An arginine stands at the edge of a greasy patch on our target, the RNA-binding protein KhpA from Lentisphaera, offering a positive charge beside methionines, leucines and phenylalanines. Facing it is a helical minibinder of 67 residues.

Target sequence: MLSFLKKLFGLESSNAGDFYPQPVGGDEDLVQLVKFMVVRMVDEPEAVQVRGENNDKGFQITVKCNQSDIGKIIGKAGKNIQALRALVSGAGVRGSRRVSVEIED

Starting binder: SDEEDLLIIYYLRNLINRRRDLIRRMEEEGFDEEIVEKARENRESLADLRRMIIDKVERERRRRARQ

This is the structural model for those sequences.
């Protein structure tokens, strides 16, 4: 987990001290980014499962967690899930591929 | 860990700042107001999420320090 964060921030570049946010490059990195955010949003982080799959509409990231935590991921007026979707949209724009985030009940 | 928490909070801050700059450019270039407002809403949602994470991380740190 920490090494992917360092990659995301450019901390593992050959230039020492180079630090700024980068778009994530691959589908697995997007999945880990979402999991990293969600475990910090919920009360039962050990129950969080995040997976990605390709379908005919693009790349779908699915989040599973305890029922009691679903509301924390959605947030008041849906603002948290909106933020997660905005995060992955910006990170996965390369290749004009659609990336979505859904919660599995 | 504490380092991972700081990196996420830092990542979100920088992403939110870049979104502010993007929105400013969209306004200067005369983008459709509906598109600009959606970008503003998305930025606000990211800022609210960041604040929630900071609050949760700080509460957890204070709880551990009392033990």
């Amino acid at each position: 987990m920490l090494s992917f964060l360092k990659k995301l921030f450019g901390l593992e570049s050959s230039n020492a001290g180079d630090f700024y946010p980068q778009p994530v490059g691959g589908d697995e990195d997007l999945v880990q980014l979402v999991k990293f955010m969600v475990v910090r949003m919920v009360d039962e982080p050990e129950a969080v499962q995040v997976r990605g799959e390709n379908n005919d509409k693009g790349f779908q990231i699915t989040v599973k967690c305890n029922q009691s935590d679903i509301g924390k991921i959605i947030g008041k007026a849906g603002k948290n899930i909106q933020a997660l979707r905005a995060l992955v949209s910006g990170a996965g724009v390369r290749g004009s591929r659609r990336v979505s985030v859904e919660i599995e009940d | 860990s504490d380092e991972e928490d700081l990196l996420i909070i830092y990542y979100l801050r920088n992403l939110i700042n870049r979104r502010r700059d993007l929105i400013r450019r969209m306004e200067e270039e005369g983008f459709d107001e509906e598109i600009v407002e959606k970008a503003r809403e998305n930025r606000e949602s990211l800022a609210d999420l960041r604040r929630m994470i900071i609050d949760k991380v700080e509460r957890e740190r204070r709880r551990r320090a009392r033990q």

All structures and binding outcomes here are computed, not measured. The binder's first helix lies along target Leu5, Phe9, Phe36 and Met37, and its second along Met41 and the stretch from Lys79 to Leu87. Target Arg40 meets both. Each candidate is made from, and compared with, the parent sequence, meaning the best design so far. Replacements are always in the binder.

## Candidate 1

What do alanine in place of Ser45 and aspartate in place of Glu60 do to binding? Prediction: binding becomes stronger.

On the second helix, Ala45 gives up serine's hydrogen bond to target Gln82 but still rests against Gln82 and Ala83, so a nonpolar group may suffice here. Position 60 has no lasting target contact either way. Credit cannot be divided, and both replacements carry forward.

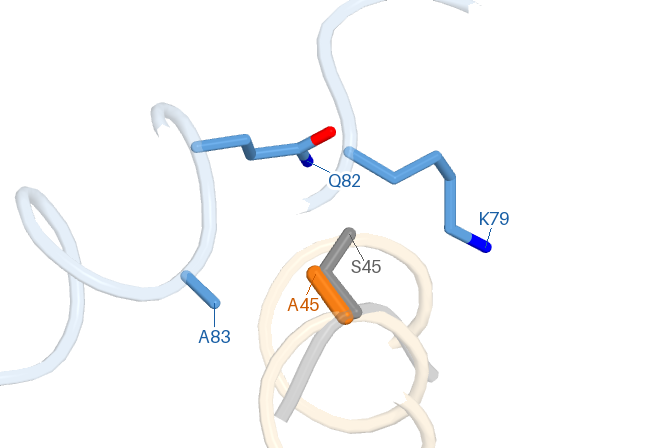
Alanine in place of Ser45 near target Lys79, Gln82 and Ala83, with the old side chain gray, the new orange and target residues blue. In every panel, a dashed line is a polar contact in that particular model; the description keeps to bonds found in a majority of the models.

## Candidate 2

With tryptophan in place of Ala45 and phenylalanine in place of Leu46, does the binder hold more tightly than its parent? Prediction: no, less tightly.

Trp45 reaches target Lys79, and Phe46 keeps leucine's partners, Ala83, Ala86 and Leu87. However, binder Arg19 and Asn42 lose hydrogen bonds to the target's Ala86 backbone and Gln82, respectively. The rings may be too bulky together. The parent stays.

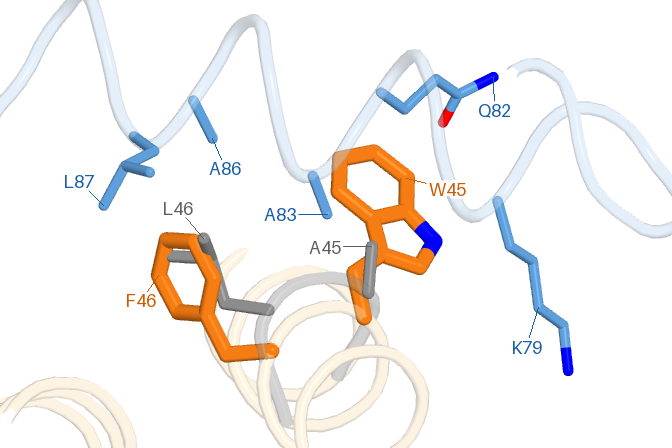
Tryptophan and phenylalanine in place of Ala45 and Leu46, near target Lys79, Ala83 and Leu87.

## Candidate 3

Do methionine in place of Leu7 and arginine in place of Glu41 strengthen the hold? Prediction: yes, they strengthen it.

Met7, on the first helix, keeps target Leu5 and Phe9 and adds Lys6, perhaps through its longer, flexible chain. Position 41 only grazes target Gln82, before and after. Neither replacement is tested alone, and both join the parent sequence.

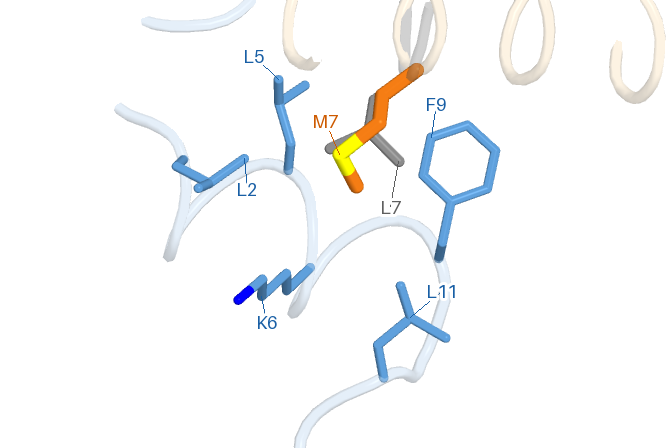
Methionine in place of Leu7, near target Leu5, Lys6 and Phe9.

## Candidate 4

With arginine in place of Lys56, is binding tightened or loosened? Prediction: loosened, by the look of it.

Lysine lies against target Arg40, whereas arginine hydrogen-bonds to the backbone of Arg40 and Val42. Meanwhile binder Ile53 loses target Arg40, and binder Glu4 loses target Met1. The new bonds apparently do not repay the lost packing, and Lys56 stays.

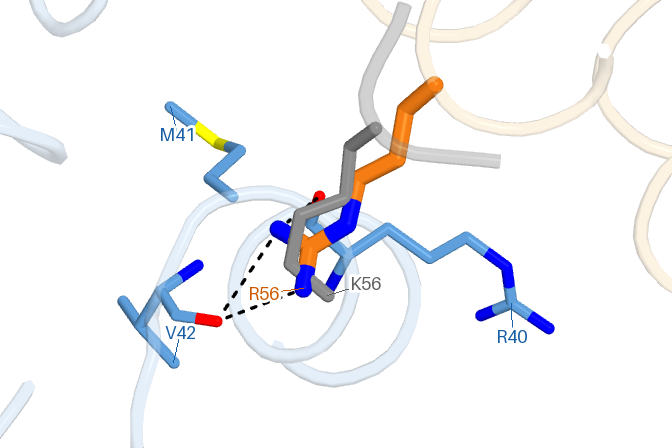
Arginine in place of Lys56, near target Arg40, Met41 and Val42.

## Candidate 5

Would glutamine in place of Leu12 and leucine in place of Glu44 make binding weaker or stronger? Prediction: much weaker, most likely.

No reliable bound arrangement emerges, so we can only reason from the parent, which stays. There Leu12 touches target Met37 and Glu44 forms a salt bridge with target Lys79. Making the first polar and the second uncharged could spoil either pairing.

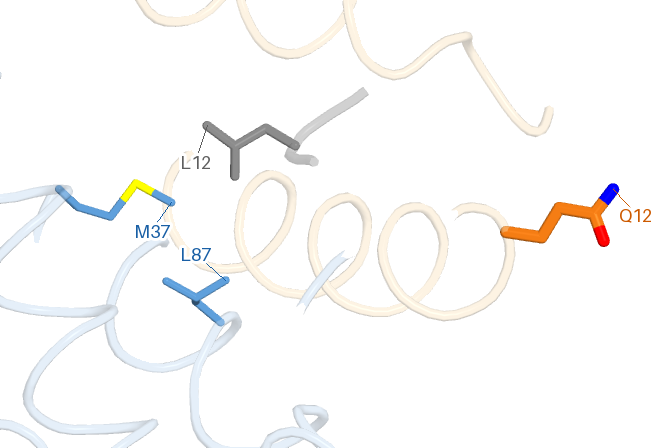
Glutamine in place of Leu12, overlaid on the parent's pose near target Met37 and Leu87.

## Candidate 6

Following isoleucine in place of Tyr11 and valine in place of Leu49, how does the binder compare with its parent? Prediction: it binds far worse.

Position 11 trades target Leu8 and Leu33 for Phe9, which binder Met7 and Tyr10 both lose. Val49 keeps target Met41 and Ala83 and adds Asn80. The smaller, branched side chains may fill this surface less well, and neither is kept.

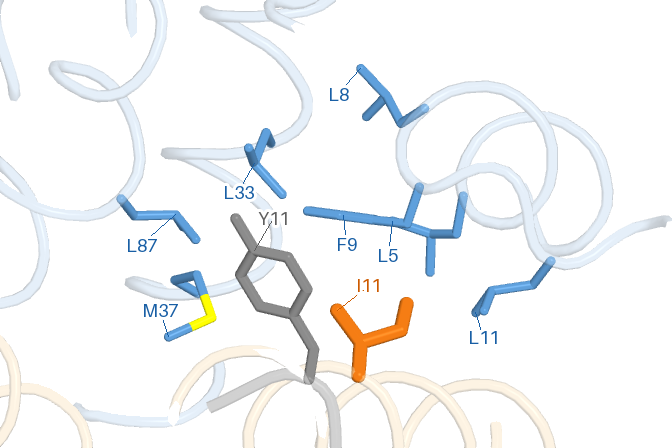
Isoleucine in place of Tyr11, near target Leu8, Phe9 and Leu33.

## Candidate 7

What consequence do isoleucine in place of Glu4 and tryptophan in place of Leu49 have? Prediction: binding becomes much weaker.

The binder's placement becomes uncertain. Isoleucine cannot make Glu4's salt bridge with target Arg40, and tryptophan may overfill the space Leu49 occupies between target Met41 and Ala83. Both are dropped.

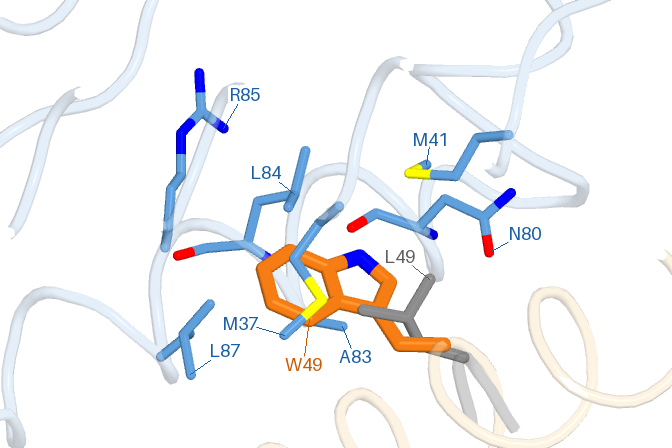
Tryptophan in place of Leu49, overlaid on the parent's pose near target Met41 and Ala83.

## Candidate 8

Does the candidate with tyrosine in place of Glu4 and isoleucine in place of Leu46 bind more tightly than its parent? Prediction: no, far less tightly.

Tyr4 spreads over target Met1, Leu2, Leu5 and Phe36 but forfeits the salt bridge to Arg40, and Ile46 loses target Ala83. Both candidates lacking Glu4 fare badly, suggesting that its charge matters, though each carries another replacement. The parent stays.

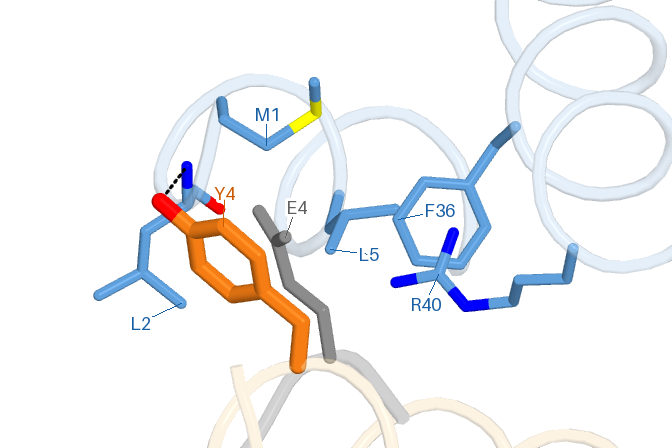
Tyrosine in place of Glu4, near target Leu2, Phe36 and Arg40.

## Candidate 9

Does glutamine in place of Met7 strengthen the hold? Prediction: no, binding gets weaker.

Gln7 still meets target Leu5 and Phe9 but loses Lys6. Its polar amide probably suits those oily neighbours less well than methionine's side chain, so Met7 remains.

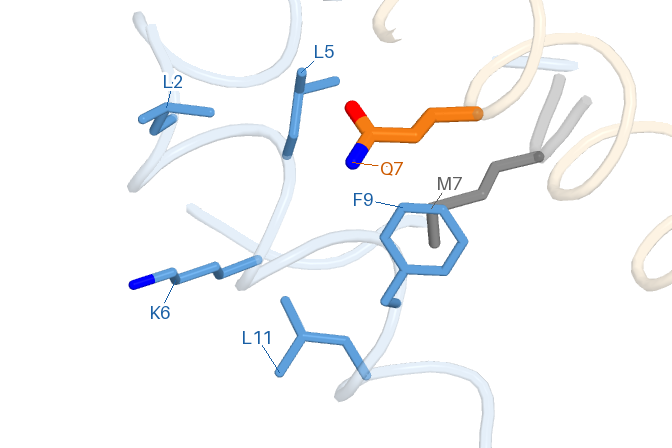
Glutamine in place of Met7, near target Leu5, Lys6 and Phe9.

## Candidate 10

With valine in place of Ile8 and glutamate in place of Lys56, is binding tightened or loosened? Prediction: greatly loosened, it seems.

The complex cannot be modelled with confidence. In the parent, Ile8 touches target Leu5, Phe36 and Met37, and Lys56 lies along target Arg40. One replacement trims a side chain and the other reverses a charge, but we cannot tell which does the harm. Neither is kept.

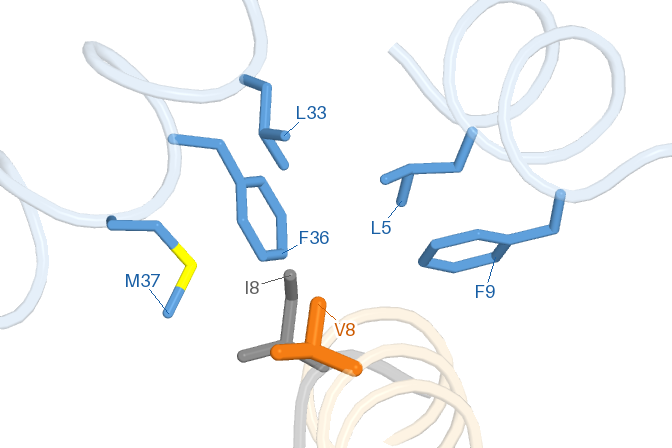
Valine in place of Ile8, near target Leu5, Phe36 and Met37.

## Candidate 11

Would lysine in place of Ser1 and proline in place of Asp5 make binding weaker or stronger? Prediction: far weaker, most likely.

No dependable pose appears. Proline removes Asp5's salt bridge with target Arg40 and may disturb the first helix. Lysine puts a like charge where Ser1 only brushes that arginine. The parent stays.

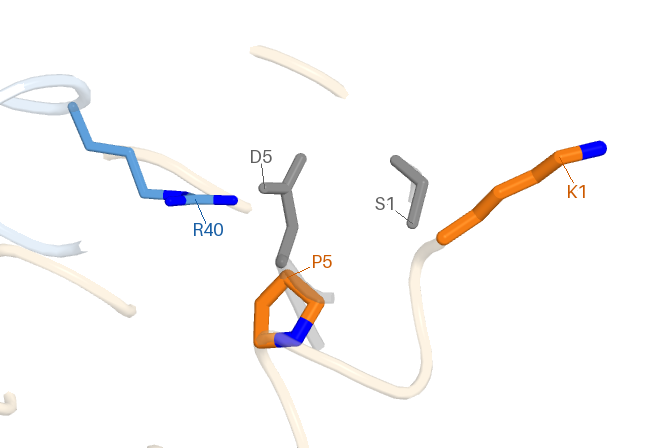
Lysine and proline in place of Ser1 and Asp5, near target Arg40.

## Candidate 12

Following tryptophan in place of Glu44, how does the binder compare with its parent? Prediction: it binds worse.

The salt bridge to target Lys79 disappears, and the ring finds no stable contact in return. This single replacement suggests that the acid is useful, and Glu44 stays.

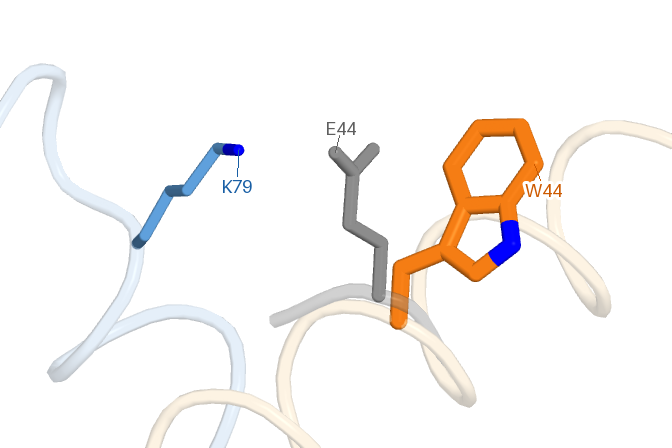
Tryptophan in place of Glu44, near target Lys79.

## Candidate 13

What happens to binding with asparagine in place of both Glu3 and Leu46? Prediction: it becomes much weaker.

The binder has no convincing placement. In the parent, Glu3 touches target Leu2, and Leu46 covers target Ala83, Ala86 and Leu87. A short polar amide is plausibly a poor match for that nonpolar patch, although position 3 may contribute. Both are discarded.

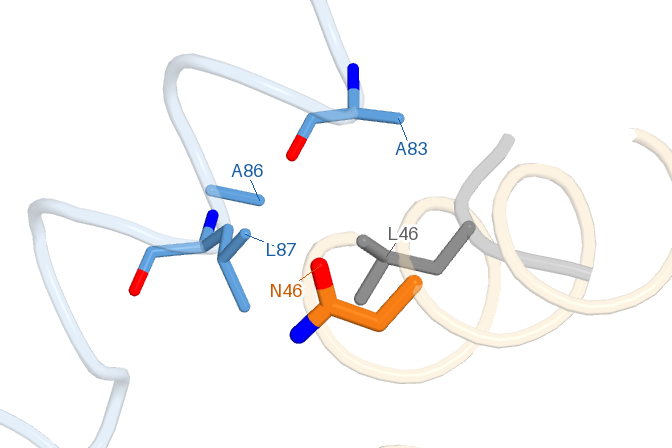
Asparagine in place of Leu46, near target Ala83, Ala86 and Leu87.

## Candidate 14

Does the candidate with proline in place of Ala45 and leucine in place of Met52 bind more tightly than its parent? Prediction: no, far less tightly.

The pose is too uncertain to read. Proline may kink the second helix where it meets target Gln82 and Ala83, and leucine may not reach target Met41 as Met52 does. The parent stays.

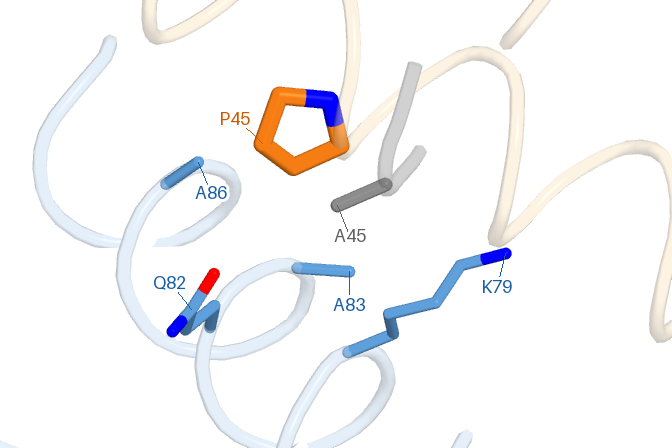
Proline in place of Ala45, near target Gln82 and Ala83.

## Candidate 15

Do phenylalanine in place of Tyr10 and lysine in place of Leu12 strengthen the hold? Prediction: no, binding gets much weaker.

No trustworthy complex results. Phenylalanine preserves the ring that meets target Phe9, while lysine brings a charge to target Met37. As with the earlier glutamine, polarity at position 12 is a suspect, though never tested alone. Neither replacement is kept.

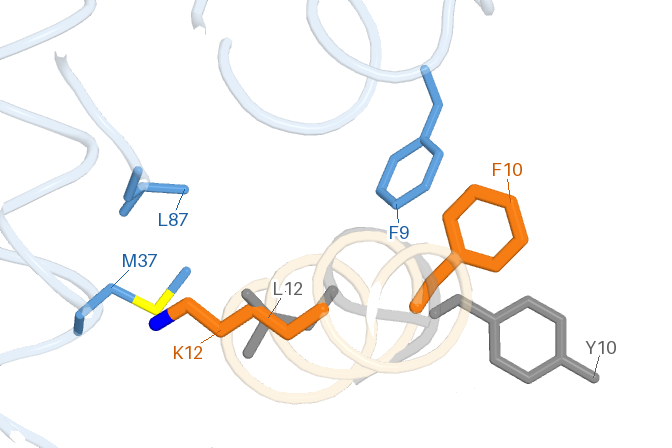
Phenylalanine and lysine in place of Tyr10 and Leu12, overlaid on the parent's pose near target Phe9, Met37 and Leu87.

## Candidate 16

With glutamine in place of Glu3 and histidine in place of Arg19, is binding tightened or loosened? Prediction: sharply loosened, by the look of it.

Position 3 loses target Leu2, and position 19 loses its hydrogen bond to the target's Ala86 backbone, perhaps because histidine is too short. Binder Tyr10 and Tyr11 also shed contacts, and gains elsewhere apparently do not compensate. The parent stays.

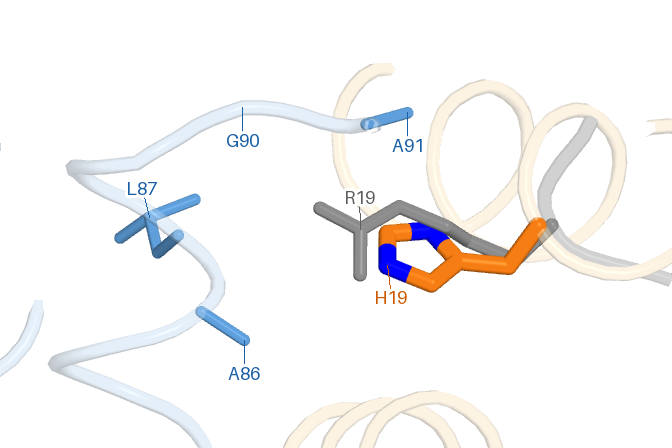
Histidine in place of Arg19, near target Ala86, Leu87 and Ala91.

## Candidate 17

Would leucine in place of Ala45 make binding weaker or stronger? Prediction: stronger, most likely.

Leu45 keeps target Gln82 and Ala83 and extends to Lys79, which binder Asp48 now also lies against. Binder Asn42 loses its hydrogen bond to Gln82. Tryptophan reached Lys79 too, but with more bulk and alongside Phe46, so leucine may simply fit better. It carries forward.

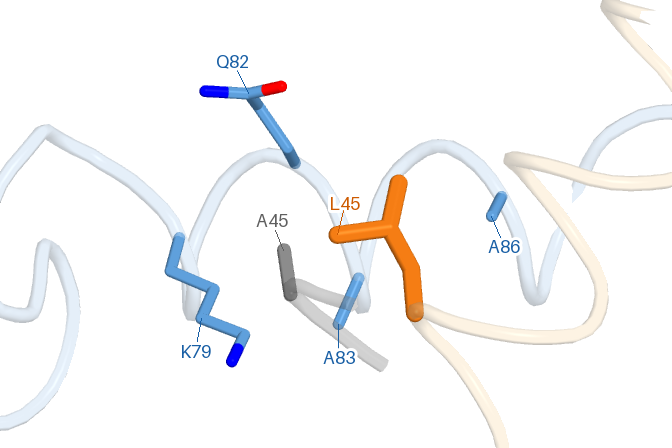
Leucine in place of Ala45, near target Lys79, Gln82 and Ala83.

## Candidate 18

Following alanine in place of Ile8, how does the binder compare with its parent? Prediction: it binds better.

Ala8 gives up target Leu5 but keeps Phe36 and Met37. On the second helix, Ile53 gains target Met41, and Lys56 gains Met41 and Val42. Alanine favors a helix and may let the binder settle closer. Valine, tried earlier, remains branched and came with Glu56, so it was no clean test of size. Ala8 is kept.

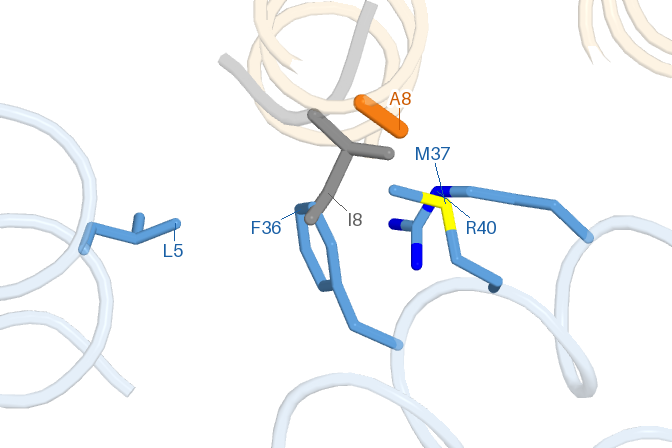
Alanine in place of Ile8, near target Leu5, Phe36 and Met37.

## What the target asks of a binder

The last candidate is the best overall, with a confidently modelled interface and predicted binding far better than the start's. It carries Met7, Ala8, Arg41, Leu45 and Asp60.

Final binder: SDEEDLMAIYYLRNLINRRRDLIRRMEEEGFDEEIVEKARRNRELLADLRRMIIDKVERDRRRRARQ

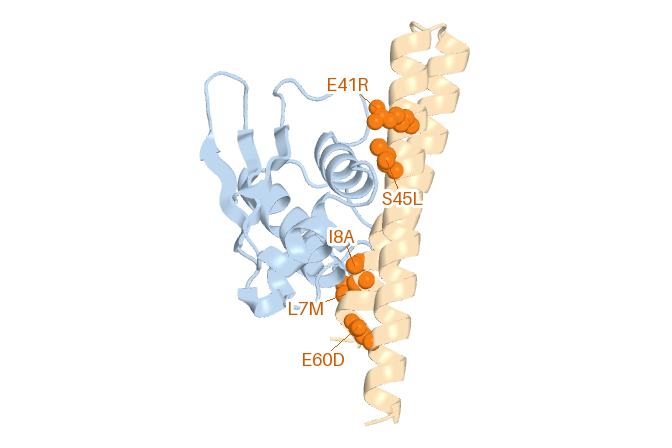
The final complex, with the target pale blue, the binder pale orange and side chains that differ from the start as orange spheres.

The predictions favor a nonpolar centre with charged partners around it. Single replacements give the clearest evidence: methionine over glutamine at binder position 7, beside target Leu5 and Phe9; small alanine at 8, against Phe36 and Met37; leucine at 45, along Lys79, Gln82 and Ala83; lysine over arginine at 56, beside Arg40; and glutamate over tryptophan at 44, near Lys79.

Less certainly, since the evidence comes from paired replacements, they favor keeping binder Glu4 and Asp5 for target Arg40, binder Arg19 for the target's Ala86 backbone, and binder Tyr11, Leu12, Leu46 and Leu49 on the hydrophobic surface. They disfavor prolines in the helices, polar groups at 7, 12 or 46, and large rings that displace salt bridges or crowd the second helix.